Substitutions in a nanobody against a Nisaea Hpt domain

The target is an Hpt domain-containing protein from Nisaea, possibly just one domain of it. The binder, a 118-residue nanobody, is modelled on a site formed by helices and a connecting loop.

Target sequence: MSPAVLRRLEAVVNESRERFVVDLAGRLRTLRAAVQELIDGNMEQRDLLSLVFDESLQIKGMGGTIGYNVLSLIATTLNDFVTGRTKIGRIQFEILQLHIDAMYVVIADRITDNGGILEDQVLSGLRTAVRKFG

Starting nanobody: EVQLVESGGGLVQAGGSLRLSCAASGSLLNSIFLRWYRQAPGKQRELVASITSSGSTDYVDSVKGRFTISRDNAENTLYLQMNSLKPEDTAVYYCWDFTKGPGAGAYWGQGTQVTVSS

Predicted complex (target, then binder):
Amino acid sequence: MSPAVLRRLEAVVNESRERFVVDLAGRLRTLRAAVQELIDGNMEQRDLLSLVFDESLQIKGMGGTIGYNVLSLIATTLNDFVTGRTKIGRIQFEILQLHIDAMYVVIADRITDNGGILEDQVLSGLRTAVRKFG
Amino acid sequence: EVQLVESGGGLVQAGGSLRLSCAASGSLLNSIFLRWYRQAPGKQRELVASITSSGSTDYVDSVKGRFTISRDNAENTLYLQMNSLKPEDTAVYYCWDFTKGPGAGAYWGQGTQVTVSS
């Protein structure tokens, strides 16, 4: 196989990954905006929770597809956390915000390939918060 | 950036009708929620009606059966048909658009006055 063919294949894969990252970033912006509208009194809890359920499910699938496994794990935990809920208290709302922020940090810095220390710390902190306060 | 401009307000007698329009500068296909709010003098702003991207609608109890929210994606316009108007419907009416994607966020119109006299 020629090196030129291999480079073209790698370019196509990288372009697809970048488009997924842009789409995922847009989904995270949508979630942060919805959280802000809840704080501002312009969003109902059931609508926010429904949106979070839908978006976290999409992020879970897309993250796994493009090799952002830490992102997919965070999205799975958030999806499980909101499944079946129509109301949440203040502490659960803070846990929800932490998950959204963690995903934003991961996708914005693209740290999935930078080693496991930051990812492990993020996952450990989220797991503890859900266990103690979820 | 999305700009929203309401129109169609005015002075109307009780029992009358008005149709409010909210023209968006961008495509409504990115709108997850579209809503009408109103604010009467001395009161807090309250939700009147909402419509989702799938067309599902919801209304505050006081306007059910009298008001109809609708959207026209080809014209990028949100509507509120207000029938059987009552003096208590007097308020400034605002449209609100929650969008997804690169410009994700909430956008407010500047409002249109509706005054219902007895």

Numbering runs sequentially along each chain, not by an antibody scheme. The site includes the target's helical R29, T30, A33, A34, E37 and D47, and its loop residues N42 and M43. All structures and binding effects here are computed estimates, untested by experiment.

Each step makes substitutions in the nanobody and compares the variant with the reference, the best design so far, initially the starting sequence.

1. F33Y+W96F+G101N. In CDR1, F33 rests against target M43 and D47. In CDR3, W96 lies on target E37 and N42, and G101 grazes target G26 and T30. Honestly, the modelled mutant looks like a large step backward. It has no reliable pose, so there are no new contacts to read. The smaller ring at 96 may cover less surface, but no substitution is isolated.

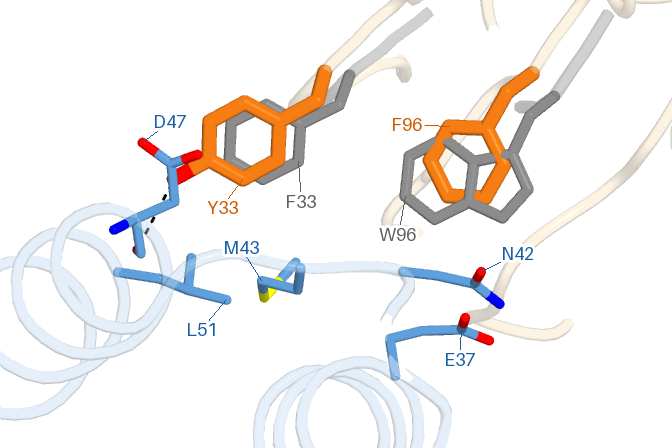
F33Y and W96F near target E37, N42, M43 and D47, with old side chains gray, new ones orange and target residues blue. Only one of the repeated predictions is pictured each time, with dashes for its possible hydrogen bonds; the text goes by what most predictions agree on, which may be fewer bonds.

2. D58E+G105L+A106P. D58 in CDR2 forms a salt bridge with target R46. In CDR3, G105 brushes target A33 and A106 sits against target E37. In silico, this set should sharply lower affinity, and its placement is uncertain. Glutamate keeps the charge, while leucine and proline restrict the backbone and may distort the loop.

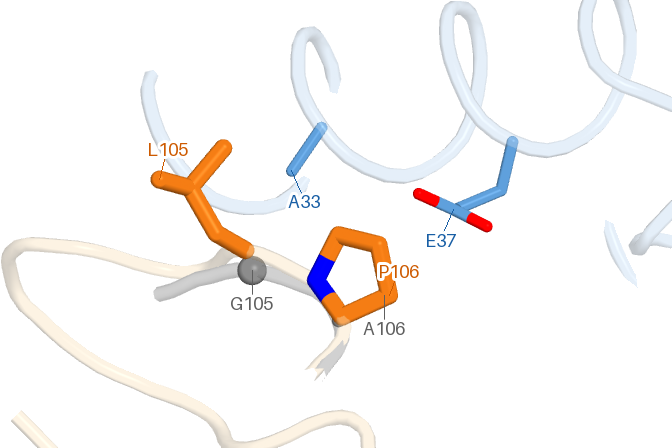
G105L and A106P overlaid on the reference pose, near target A33 and E37.

3. R35N+G105L. R35 in CDR1 hydrogen-bonds to the backbone of target N42 and pairs with target D47, while G105 just reaches target A33. The predicted interaction loses much of its strength against the reference, and no clear pose emerges. Asparagine is neutral and probably too short to replace arginine, though the leucine may also contribute.

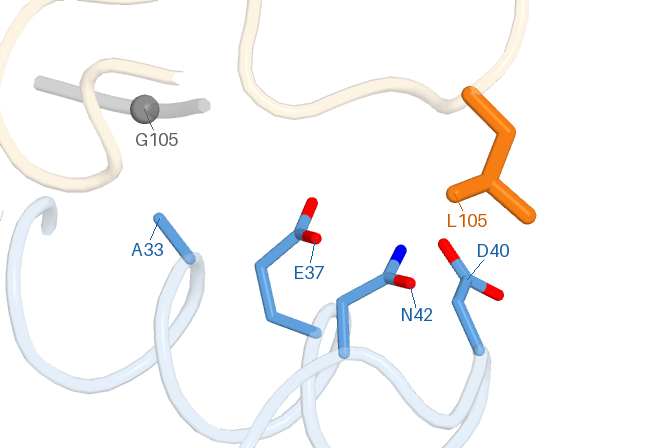
G105L overlaid on the reference pose, near target A33, E37, D40 and N42.

4. F33P+A104L. F33 covers target M43 and D47, and A104 in CDR3 nestles against target R29 and T30. Predicted binding verdict: greatly worsened. The model cannot place the variant with confidence. Proline removes an aromatic surface and leucine may crowd the helix, and either could be enough.

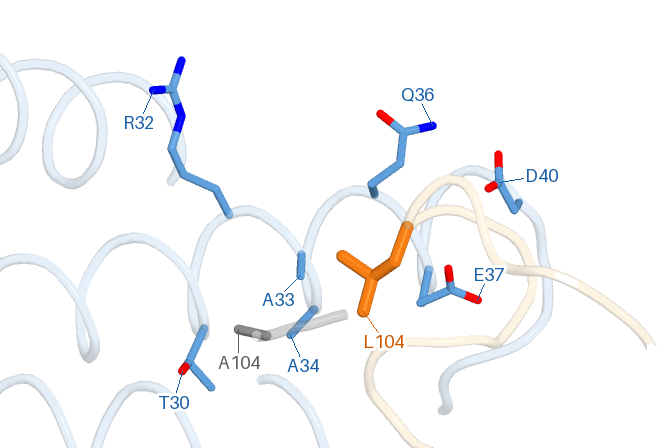
A104L overlaid on the reference pose, near target T30, A33 and E37.

5. R35W+A104V+G105S. R35 links to target N42 and D47, A104 meets target R29 and T30, and G105 skims target A33. Honestly, this looks like a major setback in the model, with no dependable pose. Tryptophan cannot supply arginine's charge, and even modest additions at 104 and 105 may be hard to fit.

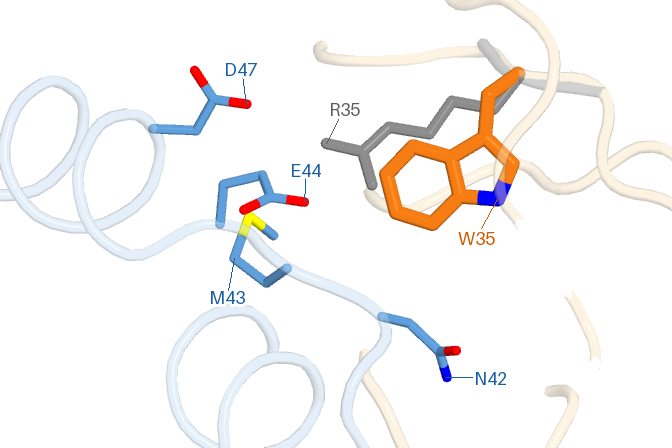
R35W overlaid on the reference pose, near target N42, M43, E44 and D47.

6. R35Y+W96K. Both original residues touch target N42, with R35 also reaching target D47 and W96 target E37. In silico, the pair should reduce affinity severely, and the binding mode is unresolved. Lysine could in principle pair with E37, but that apparently cannot make up for losing the broad ring and the arginine together.

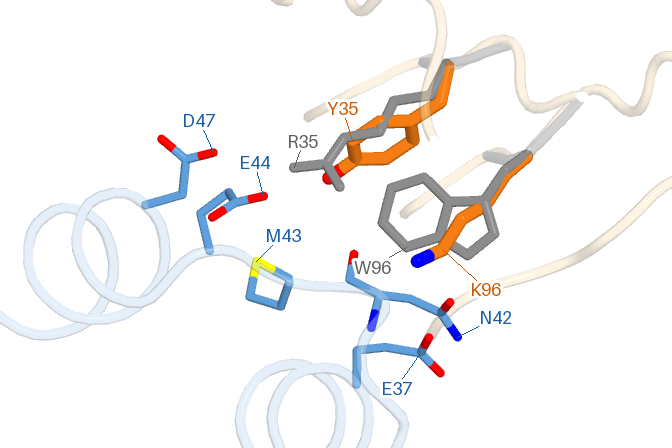
R35Y and W96K overlaid on the reference pose, near target E37, N42 and D47.

7. R35N+G101S+A104N. R35 bonds to target N42 and D47, G101 lightly touches target G26 and T30, and A104 rests on target R29 and T30. The computed interaction is far weaker than the reference's, with no settled pose. R35N has now fared poorly with different partners, which casts suspicion on it without isolating it.

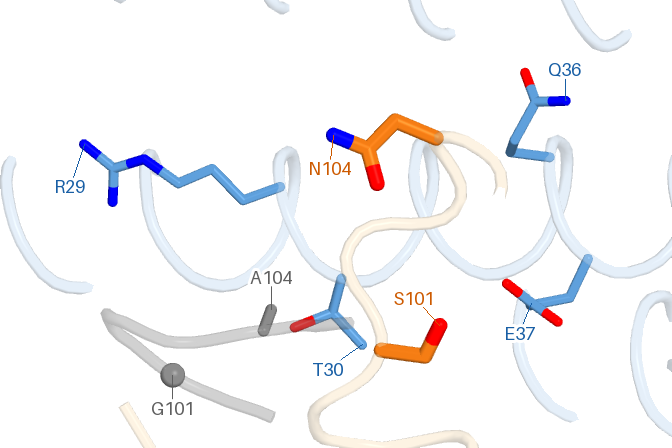
A104N and G101S overlaid on the reference pose, near target R29, T30, Q36 and E37.

8. R35I+A104E+A106S. R35 engages target N42 and D47, while the alanines lie against the helix, A104 at target R29 and T30 and A106 at target E37. Predicted binding verdict: much worse, without a trustworthy pose. Isoleucine's side chain cannot hydrogen-bond, and any attraction between the new glutamate and target R29 seems insufficient to compensate.

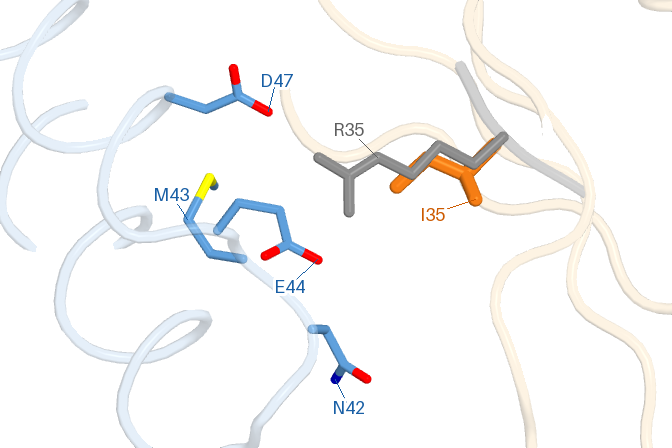
R35I overlaid on the reference pose, near target N42, M43, E44 and D47.

9. F98V+A104Y. F98 in CDR3 spreads across target T30, A33, A34, E37 and M43, and A104 adjoins target R29 and T30. Honestly, the prediction looks like a big loss, and the variant finds no convincing placement. Valine probably leaves much of this patch uncovered, while tyrosine may be too large for its position.

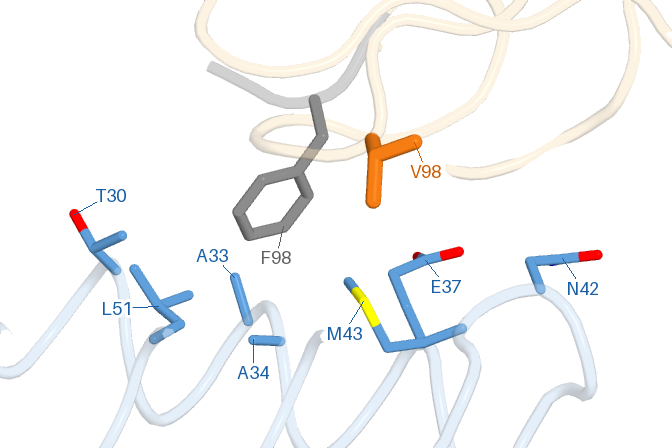
F98V overlaid on the reference pose, near target T30, A33, A34, E37 and M43.

10. I32V+K100A+G105Y. All three original contacts are faint: I32 in CDR1 with target T30 and L51, K100 in CDR3 with target T30, and G105 with target A33. In silico, affinity should fall steeply, and no firm pose remains. Such light contacts hardly explain this, though a ring replacing glycine could reshape CDR3.

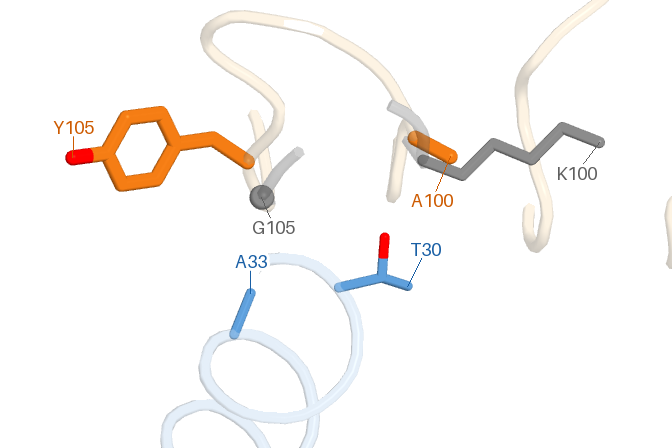
G105Y and K100A overlaid on the reference pose, near target T30 and A33.

11. R35L+D58N+P102Y. R35 bonds to target N42 and D47, D58 pairs with target R46, and P102 in CDR3 grazes target R29. The modelled interaction falls far short of the reference's, and its geometry is uncertain. Removing both salt bridges is a plausible cause, although the tyrosine may share the blame.

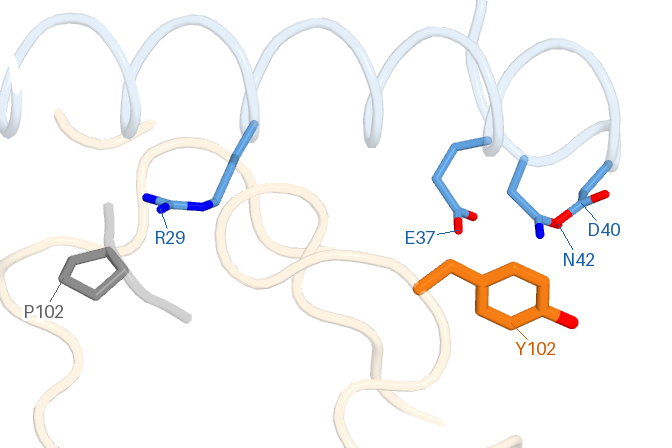
P102Y overlaid on the reference pose, near target R29, E37, D40 and N42.

12. L29G+F33Y+R35K. L29 in CDR1 has no persistent target contact, F33 leans on target M43 and D47, and R35 bonds to target N42 and D47. Predicted binding verdict: improved, making this the reference. The pose shifts, and G29 stays out of contact. Y33 keeps the packing and adds a hydrogen bond to the backbone of target D47. K35 retains the bond to the backbone of target N42, though no salt bridge appears here. These conservative swaps may help by preserving long, positive chemistry at 35 and adding a hydroxyl at 33. F33Y also appears in step 1, so it guarantees nothing alone.

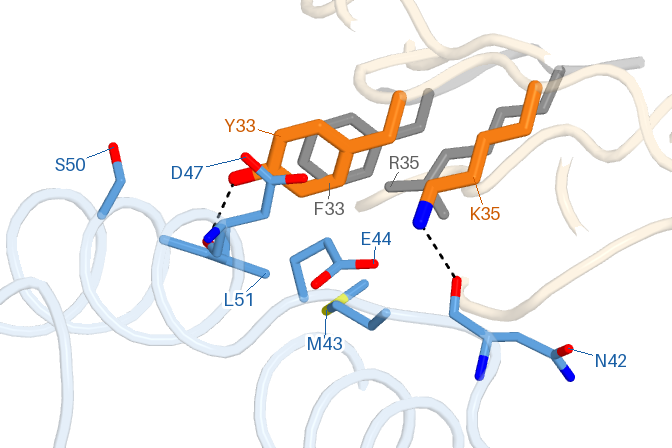
F33Y and R35K near target N42, M43, D47 and L51.

13. I32A+T99V. I32 only brushes target L51, and T99 in CDR3 makes no lasting target contact. Honestly, the modelled mutant looks like an improvement, and it becomes the reference. Neither A32 nor V99 touches the target consistently, so contacts do not explain the gain. An indirect effect on loop shape is possible.

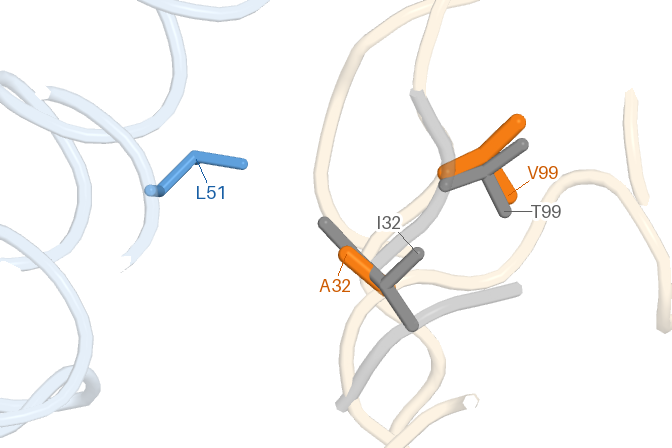
I32A and T99V with target L51.

14. K35E+P102I. In the current reference model, K35 does form a salt bridge with target D47, and the backbone of P102 hydrogen-bonds to target R29. In silico, this pair should cut affinity drastically, and it yields no credible pose. Glutamate would face a like charge at D47, making repulsion a likely cause, though the isoleucine's share is unknown.

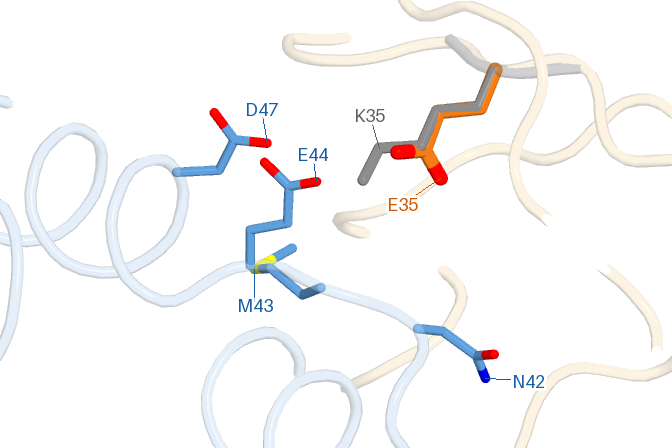
K35E overlaid on the reference pose, near target N42, M43, E44 and D47.

15. Y33N+W96Q. Y33 lies on target M43 and D47 and bonds to the latter's backbone, while W96 covers target E37 and N42. The predicted interaction loses strength against the reference. N33 scarcely reaches target D47, and Q96 trades the packing for a hydrogen bond to the backbone of target N42. That bond probably cannot repay the loss of two aromatic surfaces.

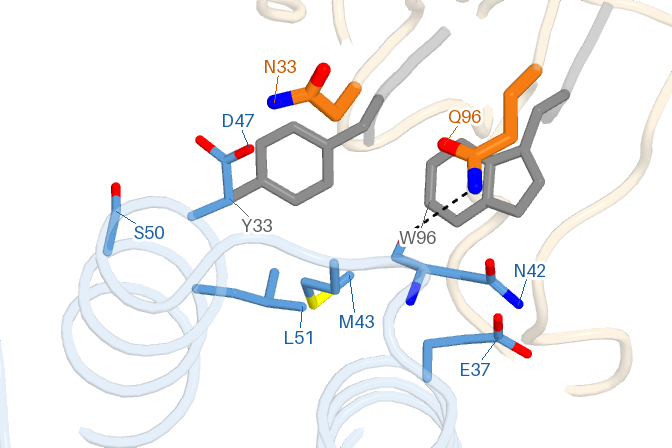
Y33N and W96Q near target E37, N42, M43 and D47.

16. L34M+P102Q. L34 in CDR1 has no regular target contact, and P102 bonds through its backbone to target R29. Predicted binding verdict: improved, so both substitutions are kept. M34 stays off the target, while Q102 packs against target V22 and hydrogen-bonds to its backbone and to target R29. The nanobody's framework Y37 loses its bond to the backbone of target N42. Glutamine's reach and amide plausibly extend the interface, although an indirect contribution from M34 cannot be excluded.

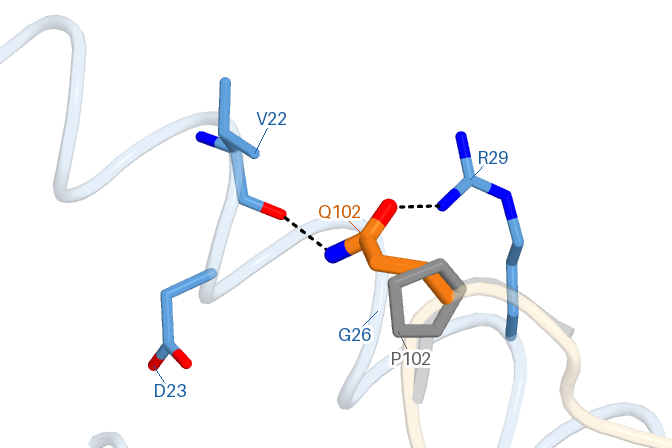
P102Q near target V22, D23, G26 and R29.

The best design overall is that of step 16, carrying L29G+I32A+F33Y+L34M+R35K+T99V+P102Q. It is predicted to bind far better than the start, with a confidently modelled interface.

Final nanobody: EVQLVESGGGLVQAGGSLRLSCAASGSLGNSAYMKWYRQAPGKQRELVASITSSGSTDYVDSVKGRFTISRDNAENTLYLQMNSLKPEDTAVYYCWDFVKGQGAGAYWGQGTQVTVSS

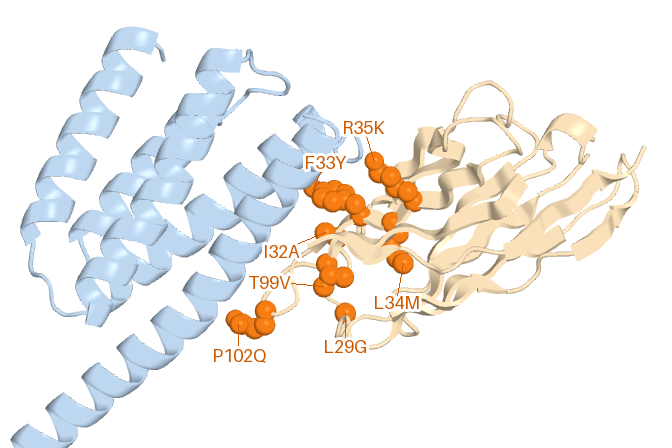
The final complex, with the target pale blue, the binder pale orange and side chains that differ from the start as orange spheres.

The predictions favor an aromatic core in the binder: F98 across target T30, A33, A34, E37, M43 and L51, W96 on target E37 and N42, and Y33 on target M43 and D47, with a hydrogen bond to the D47 backbone. They favor a long, positive side chain at 35 that reaches the backbone of target N42, although its salt bridge to D47 comes and goes and is absent from the final model. Binder Y37 also hydrogen-bonds to target N42 in that model.

Along the target's helix, they favor glutamine at binder position 102, reaching target V22 and R29, and small residues at 101 and 104 to 106, where the loop runs close to target R29, T30, A33 and E37. They disfavor neutral or acidic residues at 35, shrinking the aromatics, and enlarging those small CDR3 residues. Because every step combines substitutions, these preferences are inferred from patterns rather than established one position at a time.